Substitutions in a minibinder against a Serratia LysR-type helix-turn-helix protein

The target was an HTH lysR-type domain-containing protein from Serratia sp. Ag1, possibly a single domain of it: MIKLQQLKIFQMVAELGSIRSASVALHLTQPALTRSLKELEAAFEVDLIIRGTSGVTLTEVGTVFNYFTECCF

The starting design was a helical minibinder of 92 residues: ENKLRDKIYEKFSEFMKKIIKMIRELIEEKKKEDEKSRKKRLKRFQKYMDLGVKLAKILGKALKTDDEDEFKKLLKELDELEKEFDELLKEQ

Structure prediction before any mutation:
């Protein structure tokens, strides 16, 4: 079962393109954000983000999921 | 403790997982298709997207209220949406 905070973490990471930047904005540790994102991906059994050397981007499914979370809020 | 709100979150999680699975499968099918197959895939994609938006809006309403009668109304909307999803699966 997903939690509201997991959705908010995903949105911030998607908006900023960076787990580091999202951790500063949300005042949470990077390990906490990473754990939350992995729990969210496990809950839906899909990959939502792609971590690269330049930061974070969304998978195709991640882009759809982000659109749905924006519709929630 | 609002048990109706918790029930909505549980139903949302389970239902959205199903919708996301169908969308993922449609995204992965695009590797080999002709024009007719592409139009059918895009039509089904749009229908599942519409369901996902409707579901997300139900959650959004649930987040903005503490009214038990509104939660009951939202649960009925979820039931209707699940019927729409089941009908869409039959069209495969």
């Amino acid at each position: 079962m997903i939690k509201l905070q997991q959705l908010k973490i995903f949105q911030m990471v998607a908006e900023l393109g960076s787990i580091r930047s999202a951790s500063v904005a949300l005042h949470l540790t990077q390990p906490a954000l990473t754990r939350s994102l992995k729990e969210l991906e496990a809950a839906f059994e899909v990959d939502l983000i792609i971590r690269g050397t330049s930061g974070v981007t969304l998978t195709e499914v991640g882009t759809v999921f982000n659109y749905f979370t924006e519709c929630c809020f | 403790e609002n048990k109706l709100r918790d029930k909505i979150y549980e139903k949302f999680s389970e239902f959205m997982k199903k919708i996301i699975k169908m969308i993922r499968e449609l995204i992965e099918e695009k590797k080999k298709e002709d024009e007719k197959s592409r139009k059918k895939r895009l039509k089904r994609f749009q229908k599942y997207m519409d369901l996902g938006v409707k579901l997300a809006k139900i959650l959004g309403k649930a987040l903005k209220t503490d009214d038990e009668d509104e939660f009951k109304k939202l649960l009925k909307e979820l039931d209707e949406l699940e019927k729409e999803f089941d009908e869409l699966l039959k069209e495969q």

The site was largely hydrophobic. It included the target's helical residues Phe44, Val61, Val64, Phe65, Tyr67, Phe68, Cys71 and Cys72, the loop residues Ile2, Val46 and Phe73, and the acidic Glu45 and Glu60. The binder met it with helices 1 and 2. All structures and outcomes described here were computed, and none was measured in an experiment. Each round made substitutions in the best binder so far, called the parent, and was judged against it.

Round 1. Gly60Tyr, in helix 2, was predicted to be deleterious. The glycine had only grazed target Cys72, and the tyrosine variant could not be placed with confidence. A large ring may not fit where there had been no side chain, but without a reliable structure that remained a guess. The starting design stayed the parent.

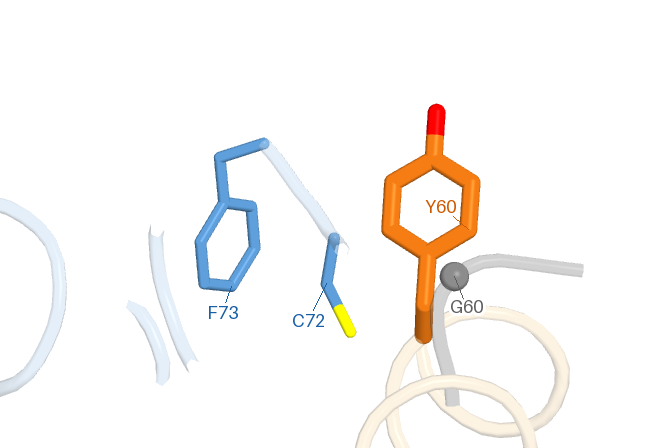
Gly60Tyr near target Cys72 and Phe73, with the old side chain in gray, the new one in orange and target residues in blue. Here and below, any dashes link polar atoms that lie close in one sampled model; some don't hold up in repeat predictions, and the text doesn't count them.

Round 2. Val53Ala + Lys57Arg, both in helix 2, raised the predicted affinity. Val53 had packed against target Tyr67, Phe68 and Cys71, whereas alanine kept only Tyr67. Arg57 lay against Cys71, which the lysine had hardly reached. In helix 1, Lys17 lost its salt bridge to target Glu45 and gained Ala43, while Glu10 and Ile20 picked up target Met1 and Phe44, respectively. The smaller alanine may have let the helices settle differently, though neither substitution was tested alone. Both were carried forward.

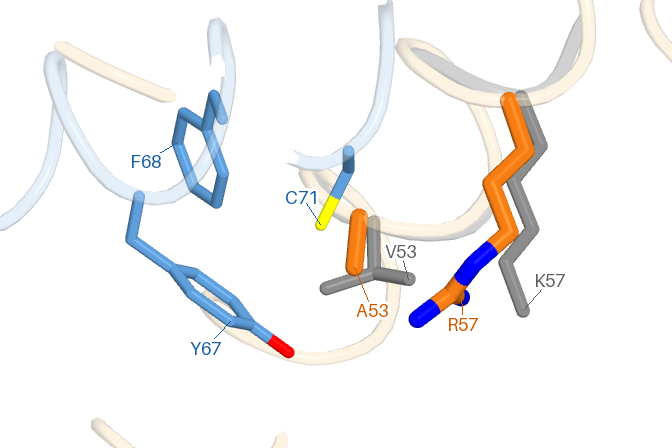
Val53Ala + Lys57Arg with target Tyr67, Phe68 and Cys71.

Round 3. With Ile27Phe, in helix 1, predicted affinity was much lower. Isoleucine had rested on target Glu60 and Val61, and the variant gave no trustworthy model of the complex. A rigid aromatic ring was plausibly too bulky for this spot against the target helix. The parent kept Ile27.

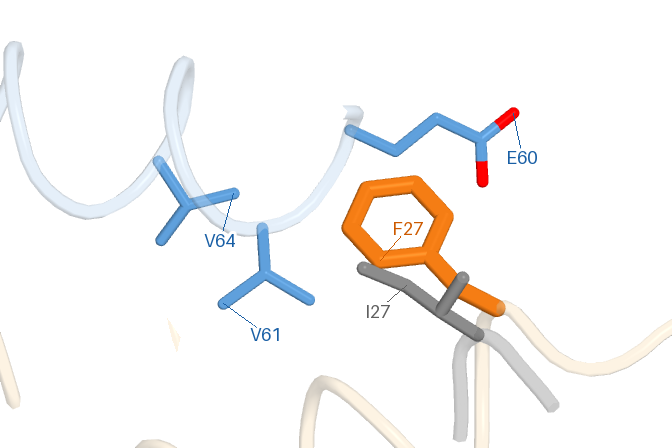
Ile27Phe beside target Glu60, Val61 and Val64.

Round 4. Arg24Lys + Ala53Met was predicted to be neutral. In helix 1, lysine did what arginine had done, hydrogen bonding to the backbone of target Glu45 and packing on Val46 and Val61. Met53 exchanged target Tyr67 for Phe68 and Cys71. Binder Phe12 gained target Cys72, but Ala56 lost it and Arg57 lost Cys71. Contacts seemed to have been redistributed without net benefit, and the parent was unchanged.

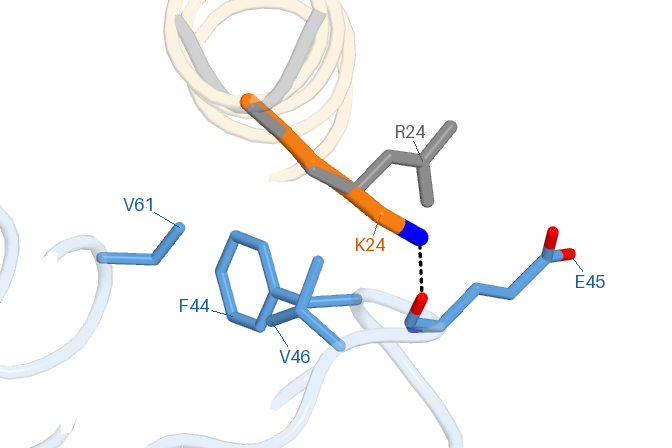
Arg24Lys with target Phe44, Glu45, Val46 and Val61.

Round 5. Phe12Leu + Ile19Leu, both in helix 1, was inferior by the score. Phe12 had packed against target Leu7, and Ile19 had made only glancing contact with target Phe68. The variant's placement was too uncertain to read new contacts from it. Leucine is hydrophobic like both originals, so a change of shape may have mattered, though at which position was unclear. The pair was dropped.

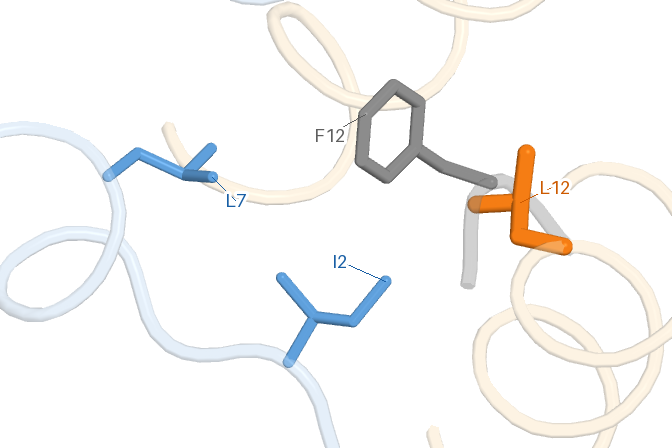
Phe12Leu near target Ile2 and Leu7.

Round 6. Ala56Ser, in helix 2, was predicted to stabilize the complex. Serine kept alanine's packing against target Phe68, Cys71 and Cys72 and added a hydrogen bond to the Phe68 backbone. A hydroxyl takes little room and can be accommodated among nonpolar groups when it finds a partner, which probably explained the gain. The improvement came despite lost contacts from binder Glu10, Lys17 and Leu63 to target Met1, Ala43 and Phe73, respectively. Ser56 joined the parent.

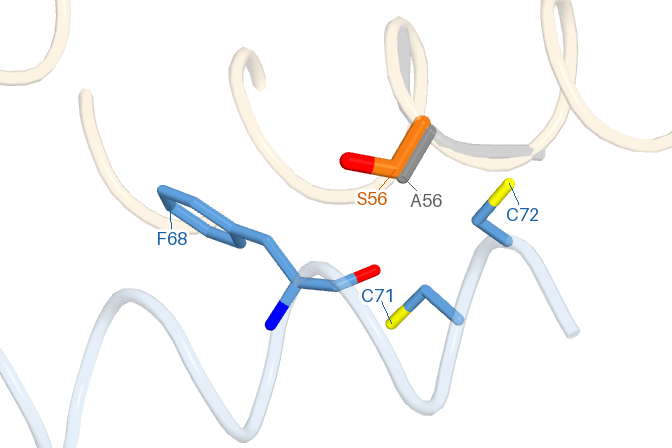
Ala56Ser against target Phe68, Cys71 and Cys72.

Round 7. Ser56Asp was predicted to be strongly deleterious. Serine had nestled against target Phe68, Cys71 and Cys72, but no dependable arrangement emerged with aspartate. A carboxylate is costly to strip of water and, unlike a hydroxyl, cannot donate a hydrogen bond to a backbone carbonyl. The position therefore seemed to accept a small polar group but not a negative charge. Serine stayed.

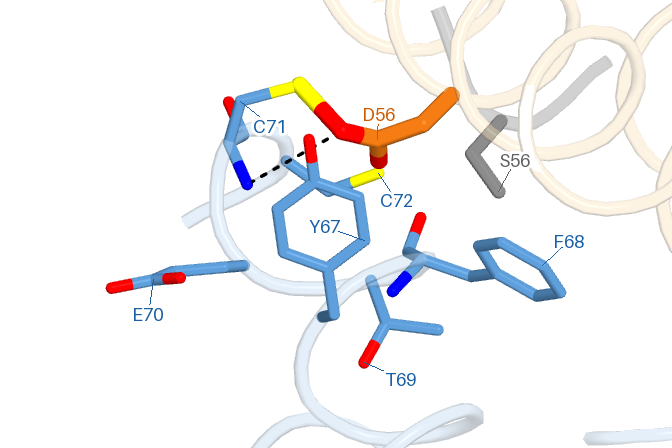
Ser56Asp beside the target stretch from Tyr67 to Cys72.

Round 8. Predicted affinity was lower for Arg24Met + Ile27Arg. Met24 packed on target Glu60 and Val61, giving up arginine's contact with Val46 and its hydrogen bond to the Glu45 backbone. Arg27 bonded to the backbone of target Glu60 but lost isoleucine's packing there and on Val61. Nearby, binder Ile20 came away from target Phe44, Val46 and Phe68. The new hydrogen bond apparently did not make up for this loosening along helix 1, and neither substitution was kept.

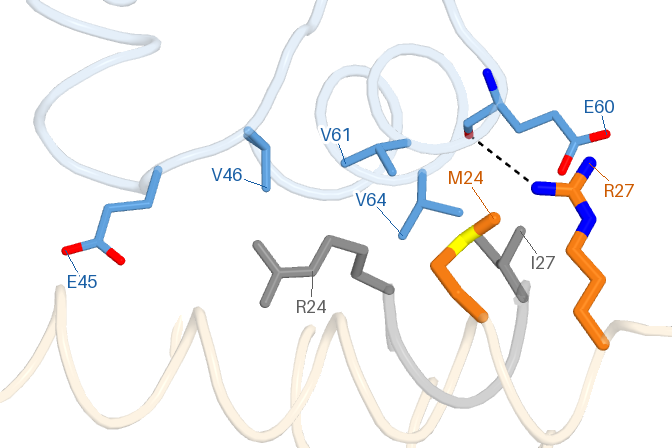
Arg24Met + Ile27Arg with target Glu45, Val46, Glu60, Val61 and Val64.

Round 9. Met49Val, in helix 2, was predicted to be beneficial. Methionine had spanned target Val64, Tyr67 and Phe68, while valine touched only Tyr67. In helix 1, Glu10, Phe12 and Met16 gained target Met1, Leu7 and Phe65, respectively, although Ile20 lost Val46 and Arg24 lost Val61. The contacts at position 49 did not by themselves explain the gain; perhaps removing a long, flexible side chain let the rest of the binder sit better. Val49 was carried forward.

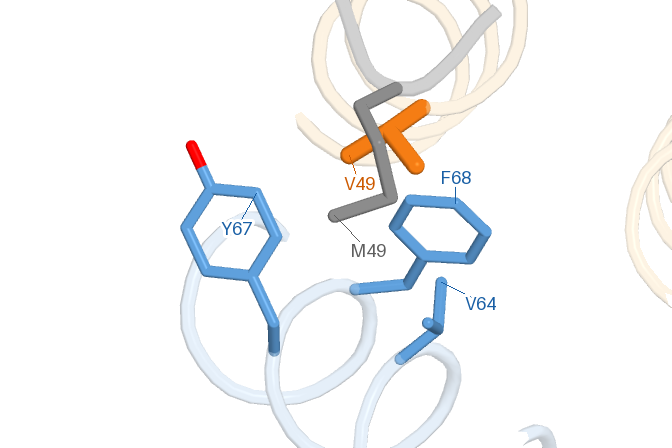
Met49Val facing target Val64, Tyr67 and Phe68.

Round 10. Glu10Asp + Leu59Ile was predicted to destabilize the complex considerably. Glu10 in helix 1 had packed on target Met1, and Leu59 in helix 2 on target Cys72; each replacement scarcely reached its partner. Binder Tyr9 also lost target Met1 and Leu4, and Met16 lost Phe65, although Arg24 regained Val61. Aspartate is shorter than glutamate and isoleucine branches closer to the backbone than leucine, so either could have cost reach. Both were discarded.

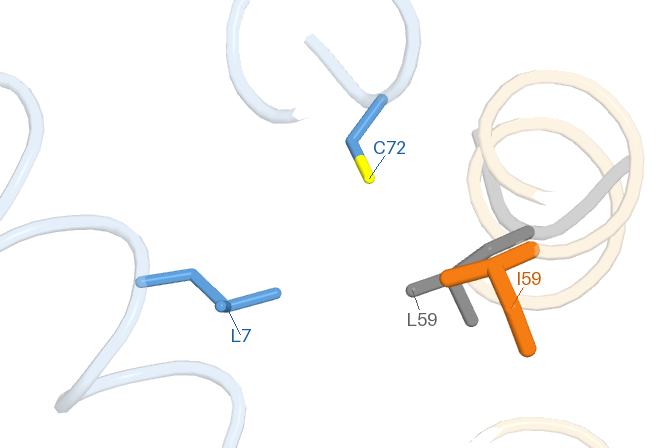
Leu59Ile near target Leu7 and Cys72.

Round 11. Lys30Leu, in helix 1, left predicted affinity about the same. The lysine's salt bridge to target Glu60 disappeared, and leucine made no lasting contact with the target. The neighboring binder residue Lys31 formed a salt bridge to Glu60 instead, which may have masked the loss. The parent retained Lys30.

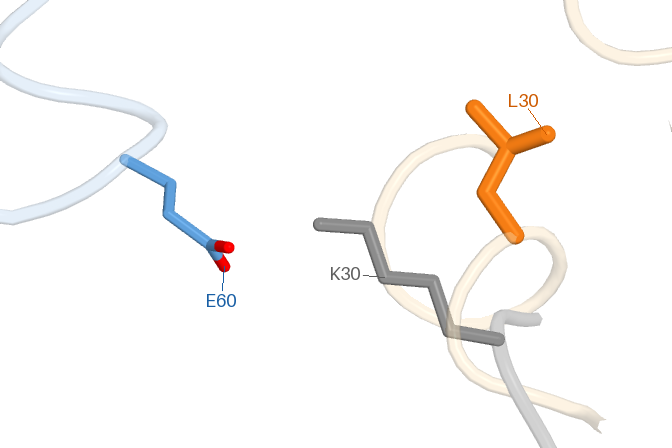
Lys30Leu with target Glu60.

Round 12. Lys17Arg + Ala53Gln was far inferior by the score. Lysine had lain against target Ile2, Ala43 and Phe44, of which arginine kept only Phe44. Gln53 hydrogen bonded to target Tyr67 and reached Cys71, but binder Ser56 lost Cys72 and Arg57 lost Cys71. Similar losses had accompanied Met53 in the neutral round 4, so size at position 53 was an unlikely sole cause. Glutamine's polarity or the reduced packing at position 17 may have contributed. The pair was not adopted.

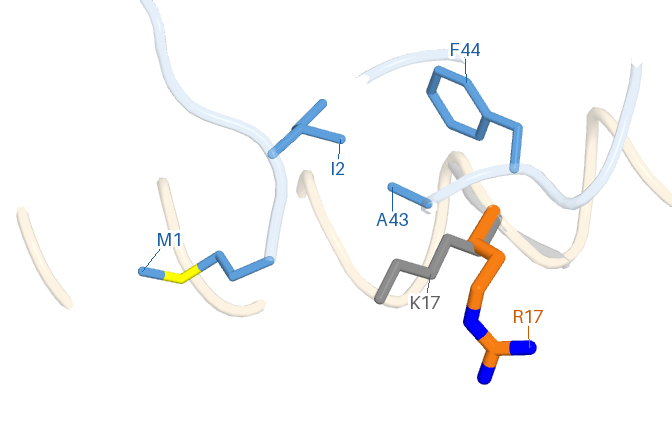
Lys17Arg with target Met1, Ile2, Ala43 and Phe44.

Round 13. Ser56Phe + Arg57Val lowered the predicted affinity. Phenylalanine reached target Leu7, Phe65 and Thr69 as well as Phe68 and Cys72, but lost Cys71, which Val57 also only brushed. In helix 1, Tyr9, Phe12 and Met16 lost target Leu4, Leu7 and Phe65, respectively. The ring seemed to have displaced the binder's own side chains from their partners, so its broader contact may have brought little, and losing arginine could also have hurt. The parent stood.

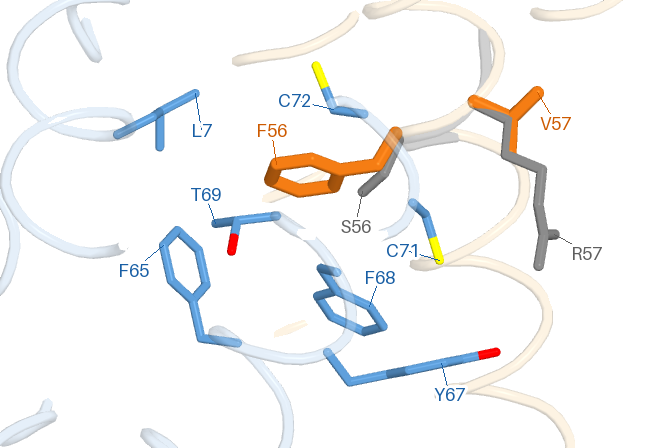
Ser56Phe + Arg57Val among target Leu7, Phe65, Tyr67, Phe68, Thr69, Cys71 and Cys72.

Round 14. Ser13Leu + Ile27Val, both in helix 1, was superior by the score. Leucine traded serine's hydrogen bond to the backbone of target Ile2 for packing on Met1 and Ile2, a natural match for those nonpolar side chains. Valine preserved the contacts with target Glu60 and Val61. Binder Ile20, Val49 and Leu63 recovered target Val46, Val64 and Phe73, respectively, while Tyr9 let go of Met1 and Lys3. The contacts changed more at position 13, but the credit could not be divided. Both substitutions entered the parent.

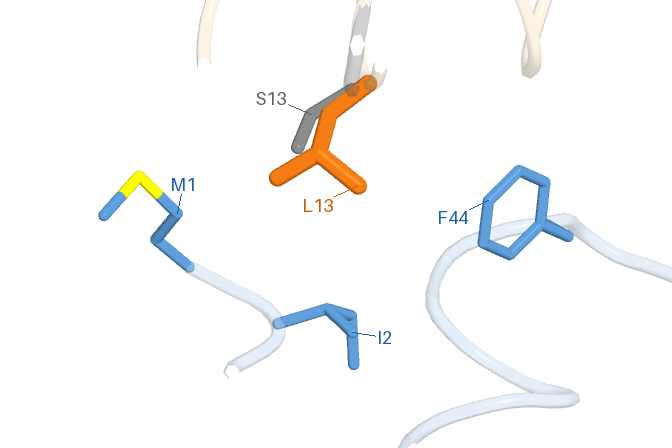
Ser13Leu with target Met1, Ile2 and Phe44.

Round 15. For Glu10Asp + Ala53Pro, predicted affinity fell sharply. Position 10 made only marginal contact with target Met1 before and after. Proline added target Phe68 and Cys71 to alanine's Tyr67, but binder Ile20, Ile23 and Phe45 lost target Val61, Phe68 and Val64, respectively, despite some gains elsewhere in helix 1. Proline lacks the amide hydrogen that a helix uses and may have distorted helix 2. Asp10 had also featured in the large drop of round 10, however, so it too remained suspect. Neither was kept.

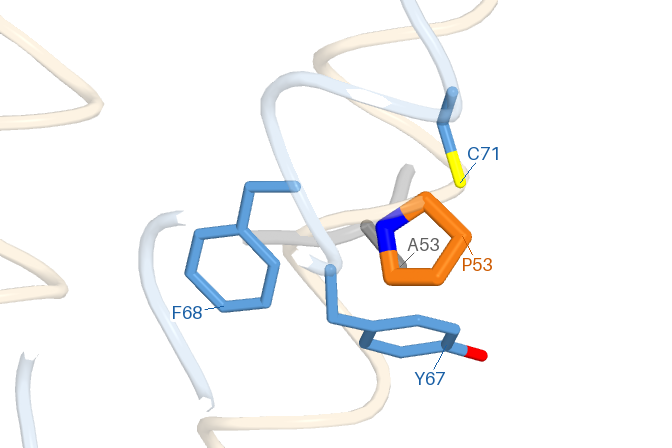
Ala53Pro against target Tyr67, Phe68 and Cys71.

Round 16. Met22Gln, in helix 1, was predicted to be neutral. Neither side chain made steady contact with the target, which probably explained why a more polar residue mattered so little. Met22 remained.

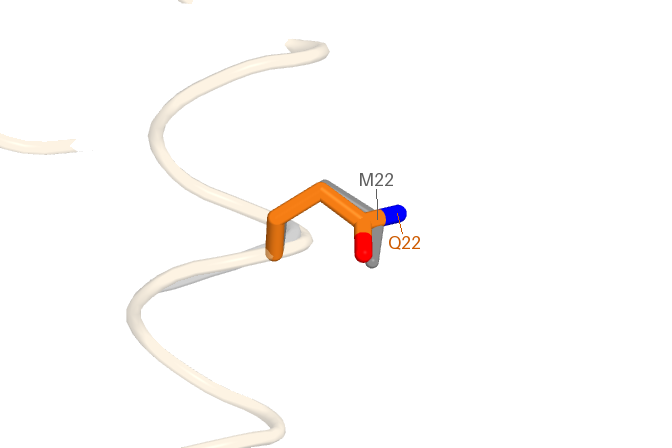
Met22Gln, with no target residue close enough to be drawn.

Round 17. Leu89Ile, in helix 3, made no appreciable difference to predicted affinity. Both residues stayed clear of the target, in contrast to position 59, where the same exchange had weakened a contact in round 10. The parent kept Leu89.

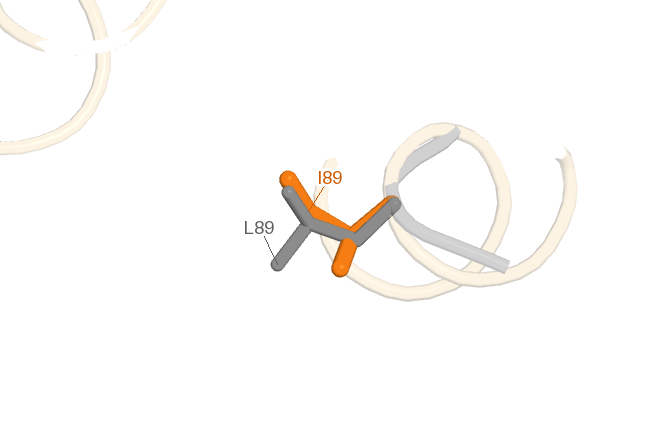
Leu89Ile, with no target residue near enough to be shown.

The best design was the parent formed in round 14, carrying Ser13Leu + Ile27Val + Met49Val + Val53Ala + Ala56Ser + Lys57Arg. It was far superior to the starting design by the score, and its interface was predicted with confidence.

Its sequence was: ENKLRDKIYEKFLEFMKKIIKMIRELVEEKKKEDEKSRKKRLKRFQKYVDLGAKLSRILGKALKTDDEDEFKKLLKELDELEKEFDELLKEQ

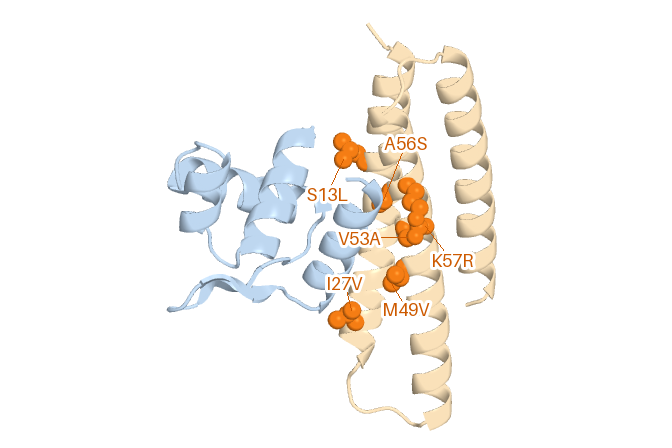
The whole final complex, with the target in pale blue, the binder in pale orange and side chains that differ from the start as orange spheres.

The predictions favored a binder that laid nonpolar side chains along the target's hydrophobic face. In helix 1, Leu13 covered target Met1 and Ile2, while Met16, Ile20 and Ile23 gathered around Phe68, with Ile20 also reaching Phe44, Val46, Val61 and Phe65. These central residues were never varied, so their importance rested on contacts alone. Position 27 suited a modest aliphatic residue against target Glu60 and Val61. Around this core, Lys17 packed on target Ala43 and Phe44, Tyr9 bonded to the backbone of Ile2 and Leu4, and Arg24 to that of Glu45, a role lysine could also fill. The salt bridge to target Glu60 could apparently come from either Lys30 or Lys31.

In helix 2, the predictions favored compact side chains facing target Val64 through Cys72: valine at 49, alanine at 53 and serine at 56, hydrogen bonded to the Phe68 backbone. Only Val49 and Ser56 were shown to improve predicted affinity individually. Arg57 covered target Cys71, Leu59 covered Cys72, and Leu63 met Leu4 and Phe73.

The clearest things to avoid, by these predictions, were an aromatic ring at binder position 27 or 60 and aspartate at 56. Asp10, Leu12, Arg17, Leu19, Met24, Arg27, Gln53, Pro53, Phe56, Val57 and Ile59 appeared only in unfavorable pairs and so warranted caution individually. Added contacts at one position were no guarantee of higher predicted affinity when the surrounding side chains lost theirs.